Editing a nanobody against a cupin barrel protein

The target was Cupin 2 conserved barrel domain-containing protein, from bacteria.

Target sequence: MIITRLYNDEKGESHFTDIEVEIFDSGNIGKLSEKFPVNEIIFRETSGDYYYDFHNAPQRQFIILLEGEIQIETSLGEVRNFKAGEVLLVEDTEGKGHKTKSVDGKLRRSIFVTLGDNDVKIE

Starting nanobody, numbered sequentially along the chain: QVQLQESGGGLVQAGGSLRLSCAASGSISSIHKMGWYRQAPGKQRELVAAIYSKGSTFYANSVKGRFTISRDNAANTVYLQMNSLKPEDTAVYYCNVMDYIGGYFREQYWGQGTQVTVSS

The predicted pose of the binder on its target:
């Protein structure tokens, strides 16, 4: 299962990379990943005119998009669009951060799942 | 609402020092980032230095080793010590505070700006 990671490097620039979350055959229930410890879940609705200039993730967190299409721009100008069904791991907690905006004018629904103090690698 | 009170700008000769301060007051939920941006005439505003809620810091390459950011958490105050100033450091310096709630960015606040002028 492929998810997008957004992170900062030692110079404070933000970047995208793709992560494969390994899933294993688990019989009749399908394929499962290993368990990842998490801290909090947050349900969010935002209007379709959302725009935020450069800002950081406040902590390591997953963003699960349920509705709406968003665009994220890194500090070096790389742009990606994300839509319903996509999962992001957002970890640019320091440096220049990223921009986020709505691109389809629709209500945005998303779930945030924070990692808290859990030192978990999602690689 | 959050209010930002900046001070410490002025005119200084190259090689000199200035210390900027910015005090945040008002309804603050969770500050993740306090920092300083600067903007010279005709240029885009750039991040100069930041300090984060866990105490880590960021510096632009152009100021590393010359500038030091620090924070007084009890007073919600951020400082920028600027040493070995160069004419290219001349800009309006803006305090920035980023407020978060529930794992998402809520609001950012800007100071009015303080002029720093470095003469050769």
């Amino acid at each position: 299962m492929i998810i997008t990671r957004l992170y900062n490097d030692e110079k404070g620039e933000s970047h995208f990379t793709d992560i494969e979350v390994e899933i294993f055959d688990s019989g009749n229930i399908g394929k499962l990943s290993e368990k990842f410890p998490v801290n909090e879940i947050i349900f969010r609705e935002t209007s379709g005119d959302y725009y935020y200039d450069f800002h950081n993730a406040p902590q390591r967190q997953f963003i699960i998009l349920l509705e709406g299409e968003i665009q994220i721009e890194t500090s070096l100008g790389e742009v990606r669009n994300f839509k319903a069904g996509e999962v992001l791991l957002v970890e640019d907690t320091e440096g220049k951060g990223h921009k986020t905006k709505s691109v389809d004018g629709k209500l945005r629904r998303s779930i945030f799942v924070t990692l808290g103090d859990n030192d978990v690698k999602i690689e | 609402q959050v209010q930002l009170q900046e001070s410490g700008g002025g005119l200084v000769q190259a090689g000199g020092s200035l210390r900027l301060s910015c005090a945040a007051s008002g309804s603050i939920s969770s500050i993740h980032k306090m920092g300083w941006y600067r903007q010279a005439p005709g240029k885009q505003r750039e991040l100069v230095a930041a300090i984060y809620s866990k105490g880590s810091t960021f510096y632009a390459n152009s100021v590393k080793g010359r500038f030091t950011i620090s924070r007084d958490n009890a007073a919600n105050t951020v400082y920028l010590q600027m040493n070995s100033l160069k004419p290219e450091d001349t800009a309006v310096y803006y305090c920035n505070v980023m407020d978060y709630i529930g794992g998402y960015f809520r609001e950012q606040y800007w100071g009015q700006g303080t002029q720093v002028t470095v003469s050769s």

All structures and outcomes here came from comparing computed predictions, and none was measured.

The first mutant changed Tyr100 to Ile in the binder's CDR3. With the starting design as the baseline, this raised predicted affinity. The starting nanobody could not be placed reliably on the target, whereas the mutant settled with Ile100 against target Pro58. A compact aliphatic side chain may have fitted the proline ring better than a bulky phenol. This mutant became the reference, the design on which further edits were made.

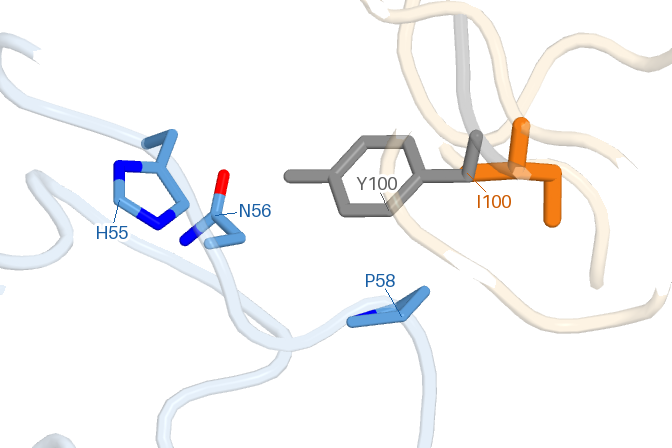
Tyr100 to Ile, with the old side chain in gray, the new one in orange, and target His55, Asn56 and Pro58 in blue. Throughout, dashed lines are the polar contacts of just the one model drawn; the text goes by what most predictions agree on, which may be fewer bonds.

Tyr104 to His and Arg106 to Thr were made together in CDR3. Relative to the reference, they gave a better predicted binder. His104 kept the tyrosine's packing on target Ile42 and added a hydrogen bond to target Glu40. Arg106 had made no lasting contact, but Thr106 lay against target Tyr52 and Pro58 and bonded to that tyrosine through backbone and side chain. Binder Met98 gained target His55, while it and binder His32 left Pro58, and binder Lys33 lost its bond to target Asn56. The new polar contacts probably outweighed these losses, though neither edit was tested alone. Both were carried forward.

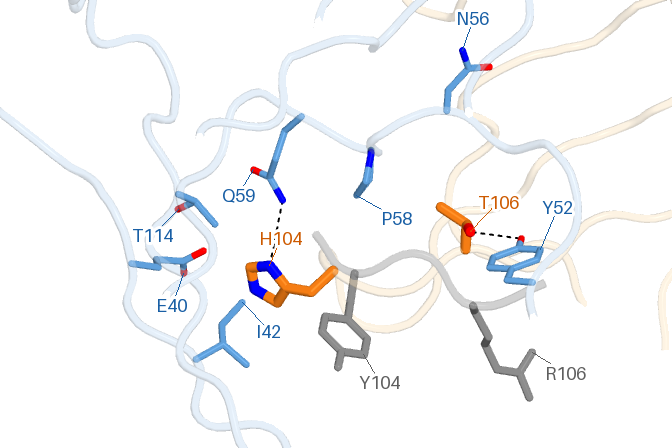
Tyr104 to His and Arg106 to Thr, with target Glu40, Ile42, Tyr52 and Pro58.

The next CDR3 mutant combined Met98 to Gln with Asp99 to Leu. Introduced into the reference, the pair produced a large gain in predicted binding. Met98 had rested on target His55 and Asn56, and the Gln98 amide now hydrogen-bonded to the backbone and side chain of Asn56. Position 99 had no steady target partner before or after. Binder His32 regained target Pro58 and binder Lys33 bonded to target Asn56 and Gly95, while the binder's Thr106 side chain let go of target Tyr52. The amide may have helped, as may an indirect effect of replacing the charge at 99. This became the reference.

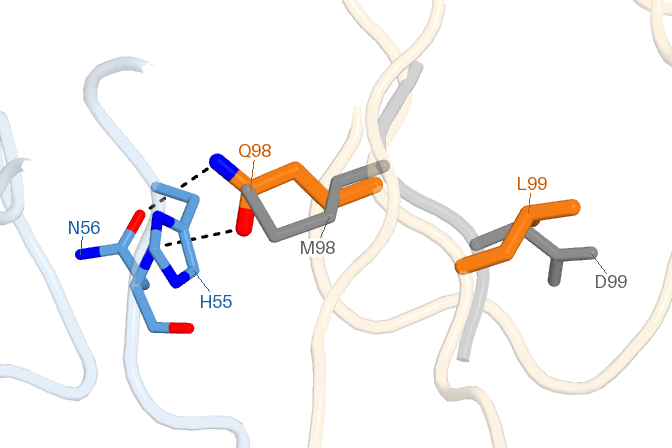
Met98 to Gln and Asp99 to Leu, with target His55 and Asn56.

Binder Tyr52 to Phe in CDR2 was paired with His104 to Pro in CDR3. Modelled affinity rose above that of the reference. Phe52 gave up the hydroxyl's bond to the target Gly95 backbone and packed on both Glu94 and Gly95. Pro104 kept the backbone bond to target Gln61 and the packing on Ile42 and Phe112, exchanging the histidine's contact with Arg44 for Thr114. Binder Phe105 came onto target Ile42 and Arg44, and binder Gln98 onto His55, although binder Lys33 lost its bonds and Leu47 left target Gly95. Proline plausibly suited this largely nonpolar patch and stiffened the loop, but its share could not be separated. Both edits were kept.

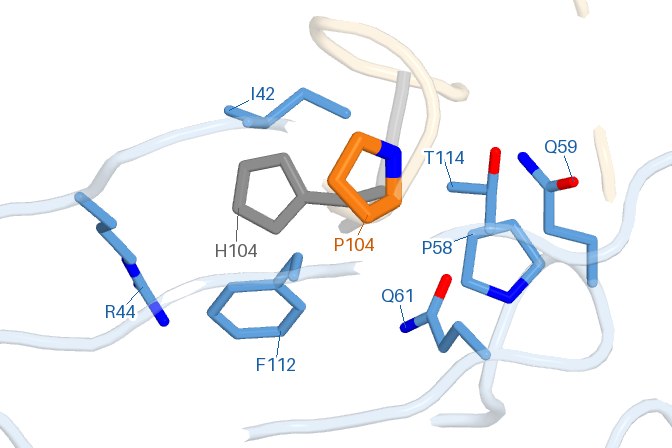
His104 to Pro, with target Ile42, Arg44, Gln61, Phe112 and Thr114.

Phe52 to His in CDR2 came with Gly103 to Val in CDR3. Compared with the reference, this was predicted to be a far poorer binder. Phe52 had covered target Glu94 and Gly95, and the Gly103 backbone had bonded to target Gln59, but the mutant had no reliable placement to inspect. A more polar ring at 52 or a less flexible backbone at 103 could have been responsible. Neither edit was kept.

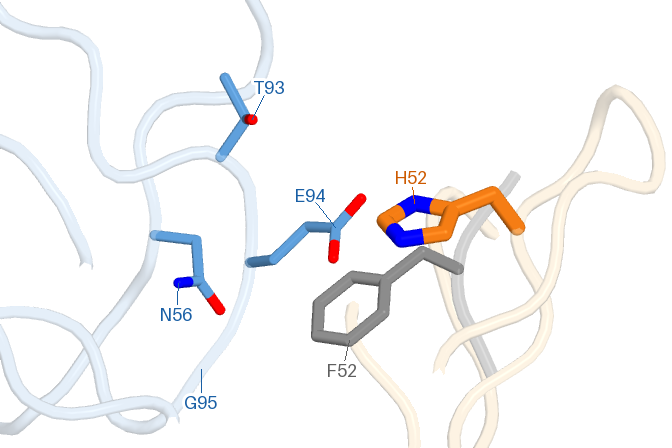
Phe52 to His, with target Thr93, Glu94 and Gly95.

Phe52 to Pro was then made alone. In the reference, it produced a large loss in computed binding. Again no dependable binding mode emerged. Proline removed the aromatic ring that had lain on target Glu94 and Gly95, and may also have distorted CDR2. Phe52 stayed.

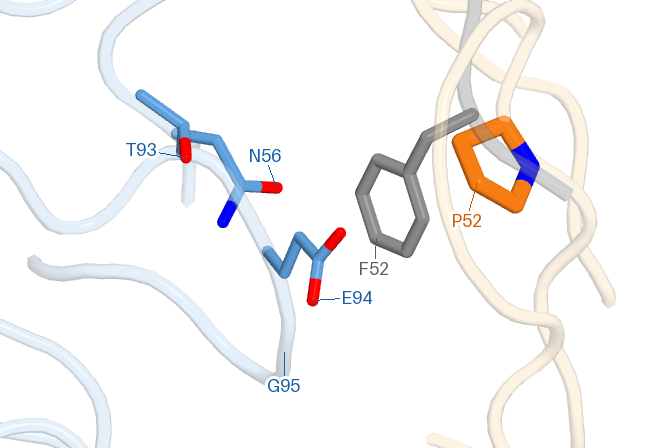
Phe52 to Pro, with target Asn56, Glu94 and Gly95.

Gln98 to Met restored the original residue at this CDR3 position. Predicted affinity stayed about level with the reference. Methionine still touched target His55 but could not reproduce the amide's bonds to Asn56. Those bonds therefore seemed dispensable here, suggesting that Asp99 to Leu had contributed to the earlier gain. The reference kept Gln98.

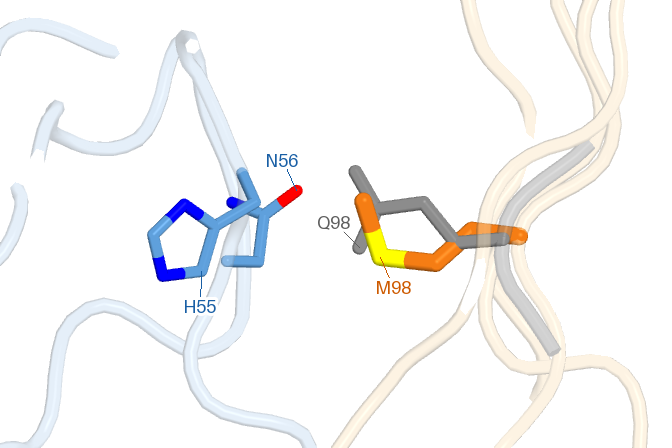
Gln98 to Met, with target His55 and Asn56.

Phe58 to Gln in CDR2 and Glu107 to Trp in CDR3 followed. Relative to the reference, they made a much poorer predicted binder. Phe58 had packed on target Gly12 and Lys96, whereas Gln58 bonded to the target Lys11 backbone, and binder Leu47 also lost Lys96. Trp107 gained packing and a backbone bond with target Tyr52, which the glutamate had only grazed. Lost nonpolar contact around Lys96 may have outweighed that gain. The pair was dropped.

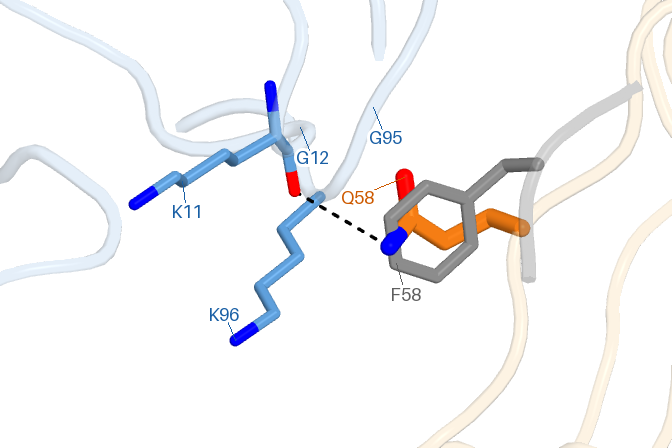
Phe58 to Gln, with target Lys11, Gly12 and Lys96.

Another mutant joined Phe58 to Tyr with Ile100 to Phe. Placed in the reference, these caused a large loss in modelled binding. Tyr58 still met target Gly12 and Lys96, and Phe100 still met target Pro58. Only the packing of binder His32 on target Thr93 disappeared, so the contacts explained little. Both side chains had grown, and crowding was one possibility. The reference was unchanged.

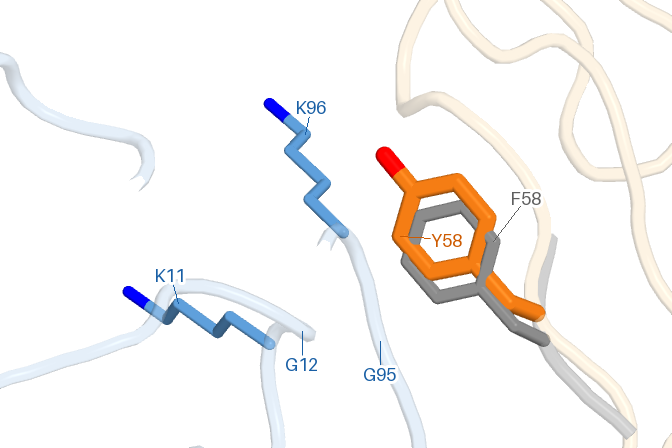
Phe58 to Tyr, with target Gly12, Gly95 and Lys96.

Phe105 to Tyr added a hydroxyl in CDR3. With the reference as the baseline, it lowered predicted affinity. The ring remained on target Ile42, Arg44 and Phe112, while binder His32 gained a bond to the target Ala57 backbone and binder Lys54 a salt bridge to target Asp117. These contacts did not account for the decline, though partly burying a hydroxyl could have been costly. The edit was discarded.

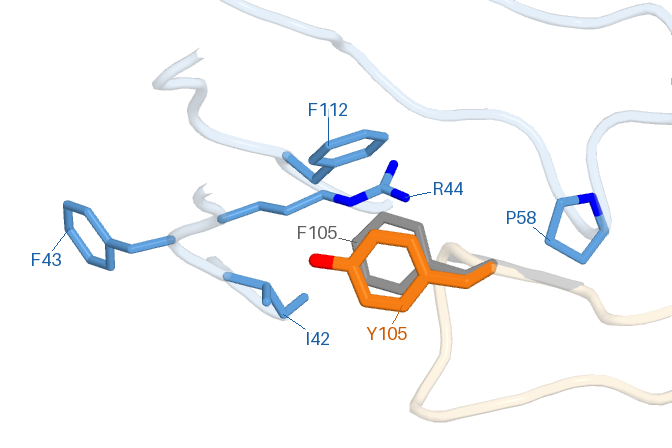
Phe105 to Tyr, with target Ile42, Arg44 and Phe112.

Thr106 to Met and Gln108 to Val, both in CDR3, made the nanobody a far poorer predicted binder than the reference. Met106 kept the backbone bond to target Tyr52 and packed on Asn56 and Pro58, but lacked the threonine's hydroxyl bond to Tyr52. Val108 stayed on that tyrosine and lost the glutamine's bond to the target Phe54 backbone. Binder Lys33 gained bonds to target Asn56 and Gly95 as binder Gln98 lost its bond to the Asn56 side chain. This target loop appeared to prefer polar partners, and neither edit was retained.

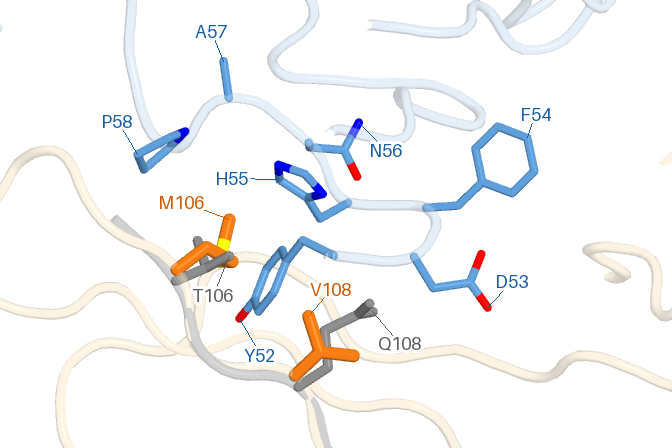
Thr106 to Met and Gln108 to Val, with target Tyr52, Phe54, Asn56 and Pro58.

Ile100 to Thr and Pro104 to Val, introduced together into the reference's CDR3, produced a loss in expected binding. Thr100 still touched target Pro58. Val104 held target Ile42, Phe112 and the backbone bond to Gln61, but packed on Gln61 in place of Thr114. Binder Phe105 left target Ile42, and binder Thr106 traded its bonds to target Tyr52 for the Asn56 backbone. The loop may have shifted without its proline, although the more polar residue at 100 could also have mattered. Both were set aside.

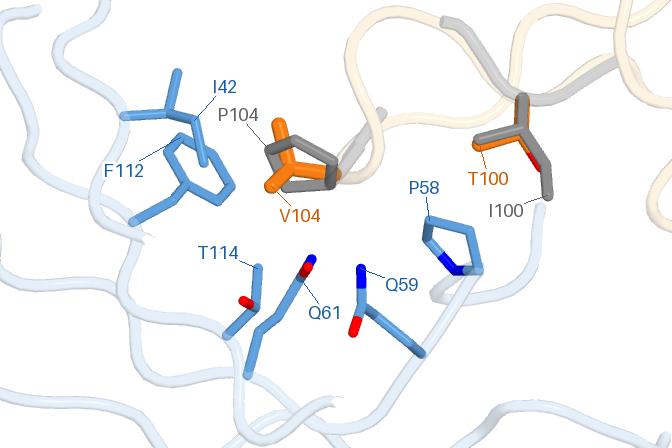
Ile100 to Thr and Pro104 to Val, with target Ile42, Pro58, Gln61 and Thr114.

Phe52 to Leu was combined with Glu107 to Asp. Computed affinity fell far below the reference. Leu52 reached target Glu94 but no longer Gly95. Binder Ser56 lost its bond to Glu94, binder His32 its packing on target Thr93, and binder Thr106 its side-chain bond to target Tyr52. Asp107 now bonded to that tyrosine, and binder Lys33 and Phe58 gained contacts, evidently without compensating. Leucine was perhaps a poor substitute for a flat ring over Gly95. The mutant was not adopted.

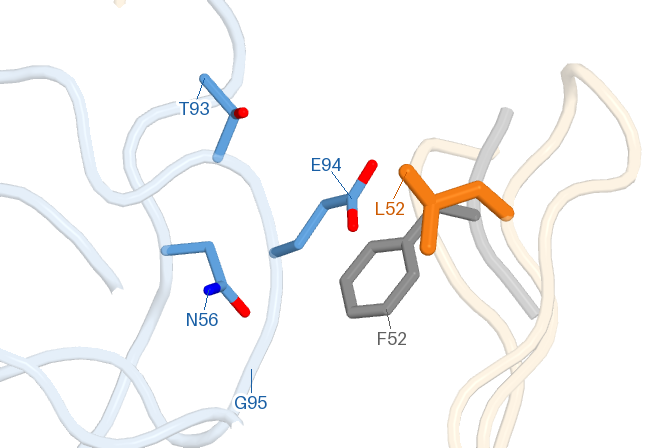
Phe52 to Leu, with target Thr93, Glu94 and Gly95.

In CDR1, His32 to Asn and Lys33 to Asn were tried together. Relative to the reference, they gave a poorer modelled binder. Asn32 kept target Pro58 but lost the histidine's packing on Thr93 and its bond to that residue's backbone. Asn33 bonded to target Asn56, which the lysine had only brushed. The hold on Thr93 was probably worth more than the new bond, and CDR1 was left as it had been.

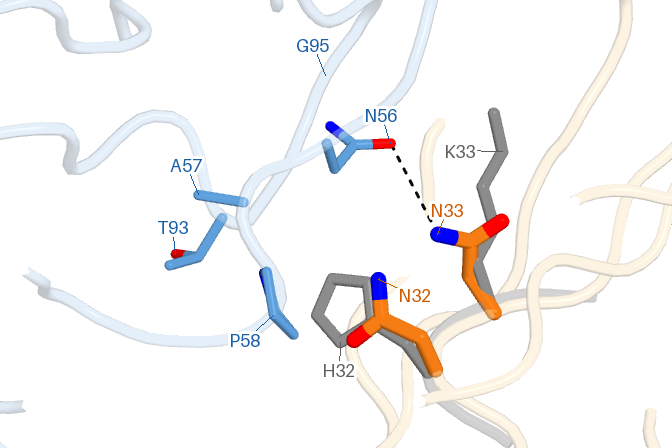
His32 to Asn and Lys33 to Asn, with target Asn56, Pro58 and Thr93.

Glu107 to Arg and Gln108 to Glu rearranged the charges in CDR3. Added to the reference, they brought a loss in predicted binding. Position 107 still only skimmed target Tyr52. Glu108 packed on that ring but lost the bond to the target Phe54 backbone, possibly because a carboxylate cannot donate a hydrogen bond as an amide can. Binder Gln98 also lost target His55 and Asn56. The edits were dropped.

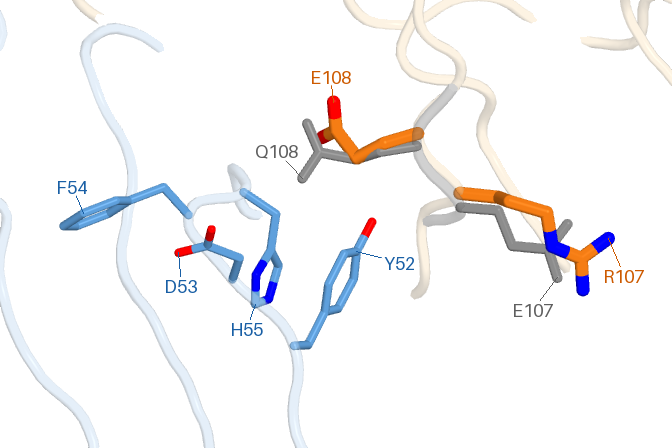
Glu107 to Arg and Gln108 to Glu, with target Tyr52, Phe54 and His55.

Gly103 to Arg and Glu107 to Phe, also in CDR3, sharply lowered predicted affinity from the reference baseline. Arg103 lost the glycine's backbone bond to target Gln59 and made only glancing contact with Asn39, Glu40, Ile42 and Gln59. Phe107 hardly engaged target Tyr52. Binder Pro104 gained packing on target Gln61, while binder His32 lost it on Thr93. As with valine, a side chain at 103 may have disturbed the turn, though neither was tested alone. The reference stood.

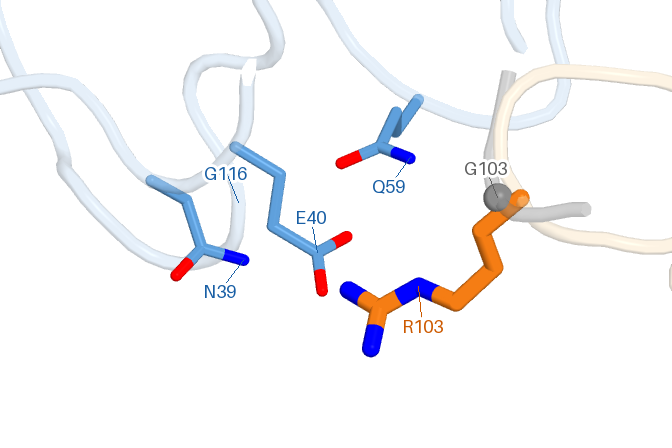
Gly103 to Arg, with target Asn39, Glu40 and Gln59.

Phe52 to Lys was made on its own in CDR2. Against the reference, it gave a far poorer predicted binder. Lys52 packed on target Glu94 and formed a salt bridge with it, but left Gly95. Binder Ser56 lost its bond to Glu94, and binder His32 came away from target Thr93. Pairing the charge apparently could not replace the aromatic packing, and the edit was not kept.

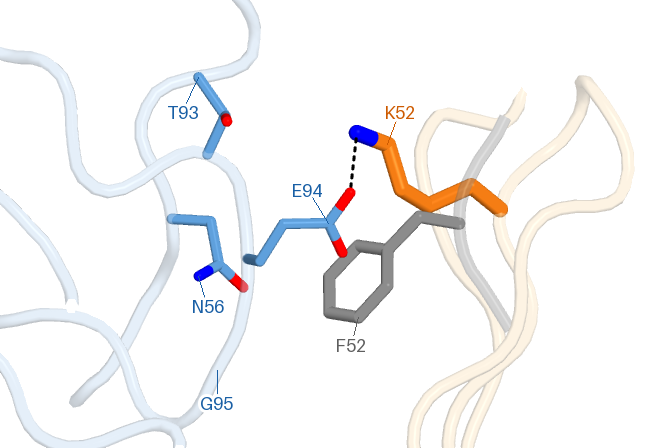
Phe52 to Lys, with target Thr93, Glu94 and Gly95.

The best design overall was the fourth mutant, carrying Tyr52 to Phe, Met98 to Gln, Asp99 to Leu, Tyr100 to Ile, Tyr104 to Pro and Arg106 to Thr. It had a confidently modelled interface and was predicted to bind far better than the start.

Final sequence: QVQLQESGGGLVQAGGSLRLSCAASGSISSIHKMGWYRQAPGKQRELVAAIFSKGSTFYANSVKGRFTISRDNAANTVYLQMNSLKPEDTAVYYCNVQLIIGGPFTEQYWGQGTQVTVSS

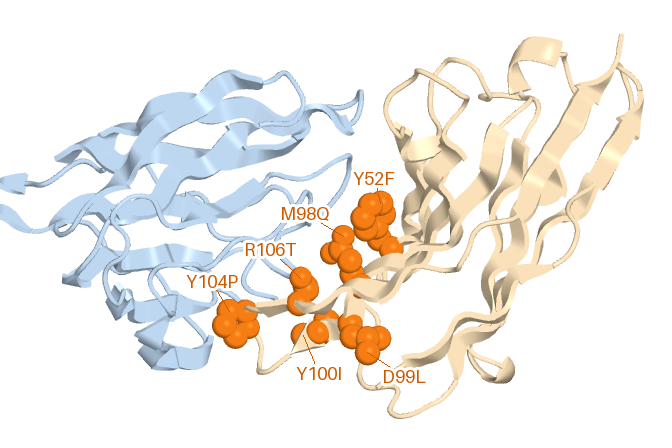
The whole final complex, with the target in pale blue, the binder in pale orange and side chains that differ from the start as orange spheres.

The predictions favored a CDR3 with closely fitted nonpolar side chains: Ile100 on target Pro58, and Pro104 and Phe105 on the strand surface around target Ile42 and Phe112. They also favored Gly103 beside target Gln59, and the neutral hydrogen-bonding side chains Thr106 and Gln108 along the target loop bearing Tyr52 and Phe54. Binder position 98 accepted Gln or Met, and Leu99 may have helped indirectly. Outside CDR3, they favored His32 on target Thr93, Phe58 on target Gly12 and Lys96 and, most clearly, Phe52 over target Glu94 and Gly95, with binder Ser56 and Leu47 in support.

Single edits argued against Pro or Lys at binder position 52 and a hydroxyl on the ring at 105. Paired edits argued, less directly, against replacing Gly103, Phe58 or Ile100 and against removing hydrogen-bond donors at 106 and 108. A new salt bridge or hydrogen bond seldom improved predicted binding when existing packing was lost with it.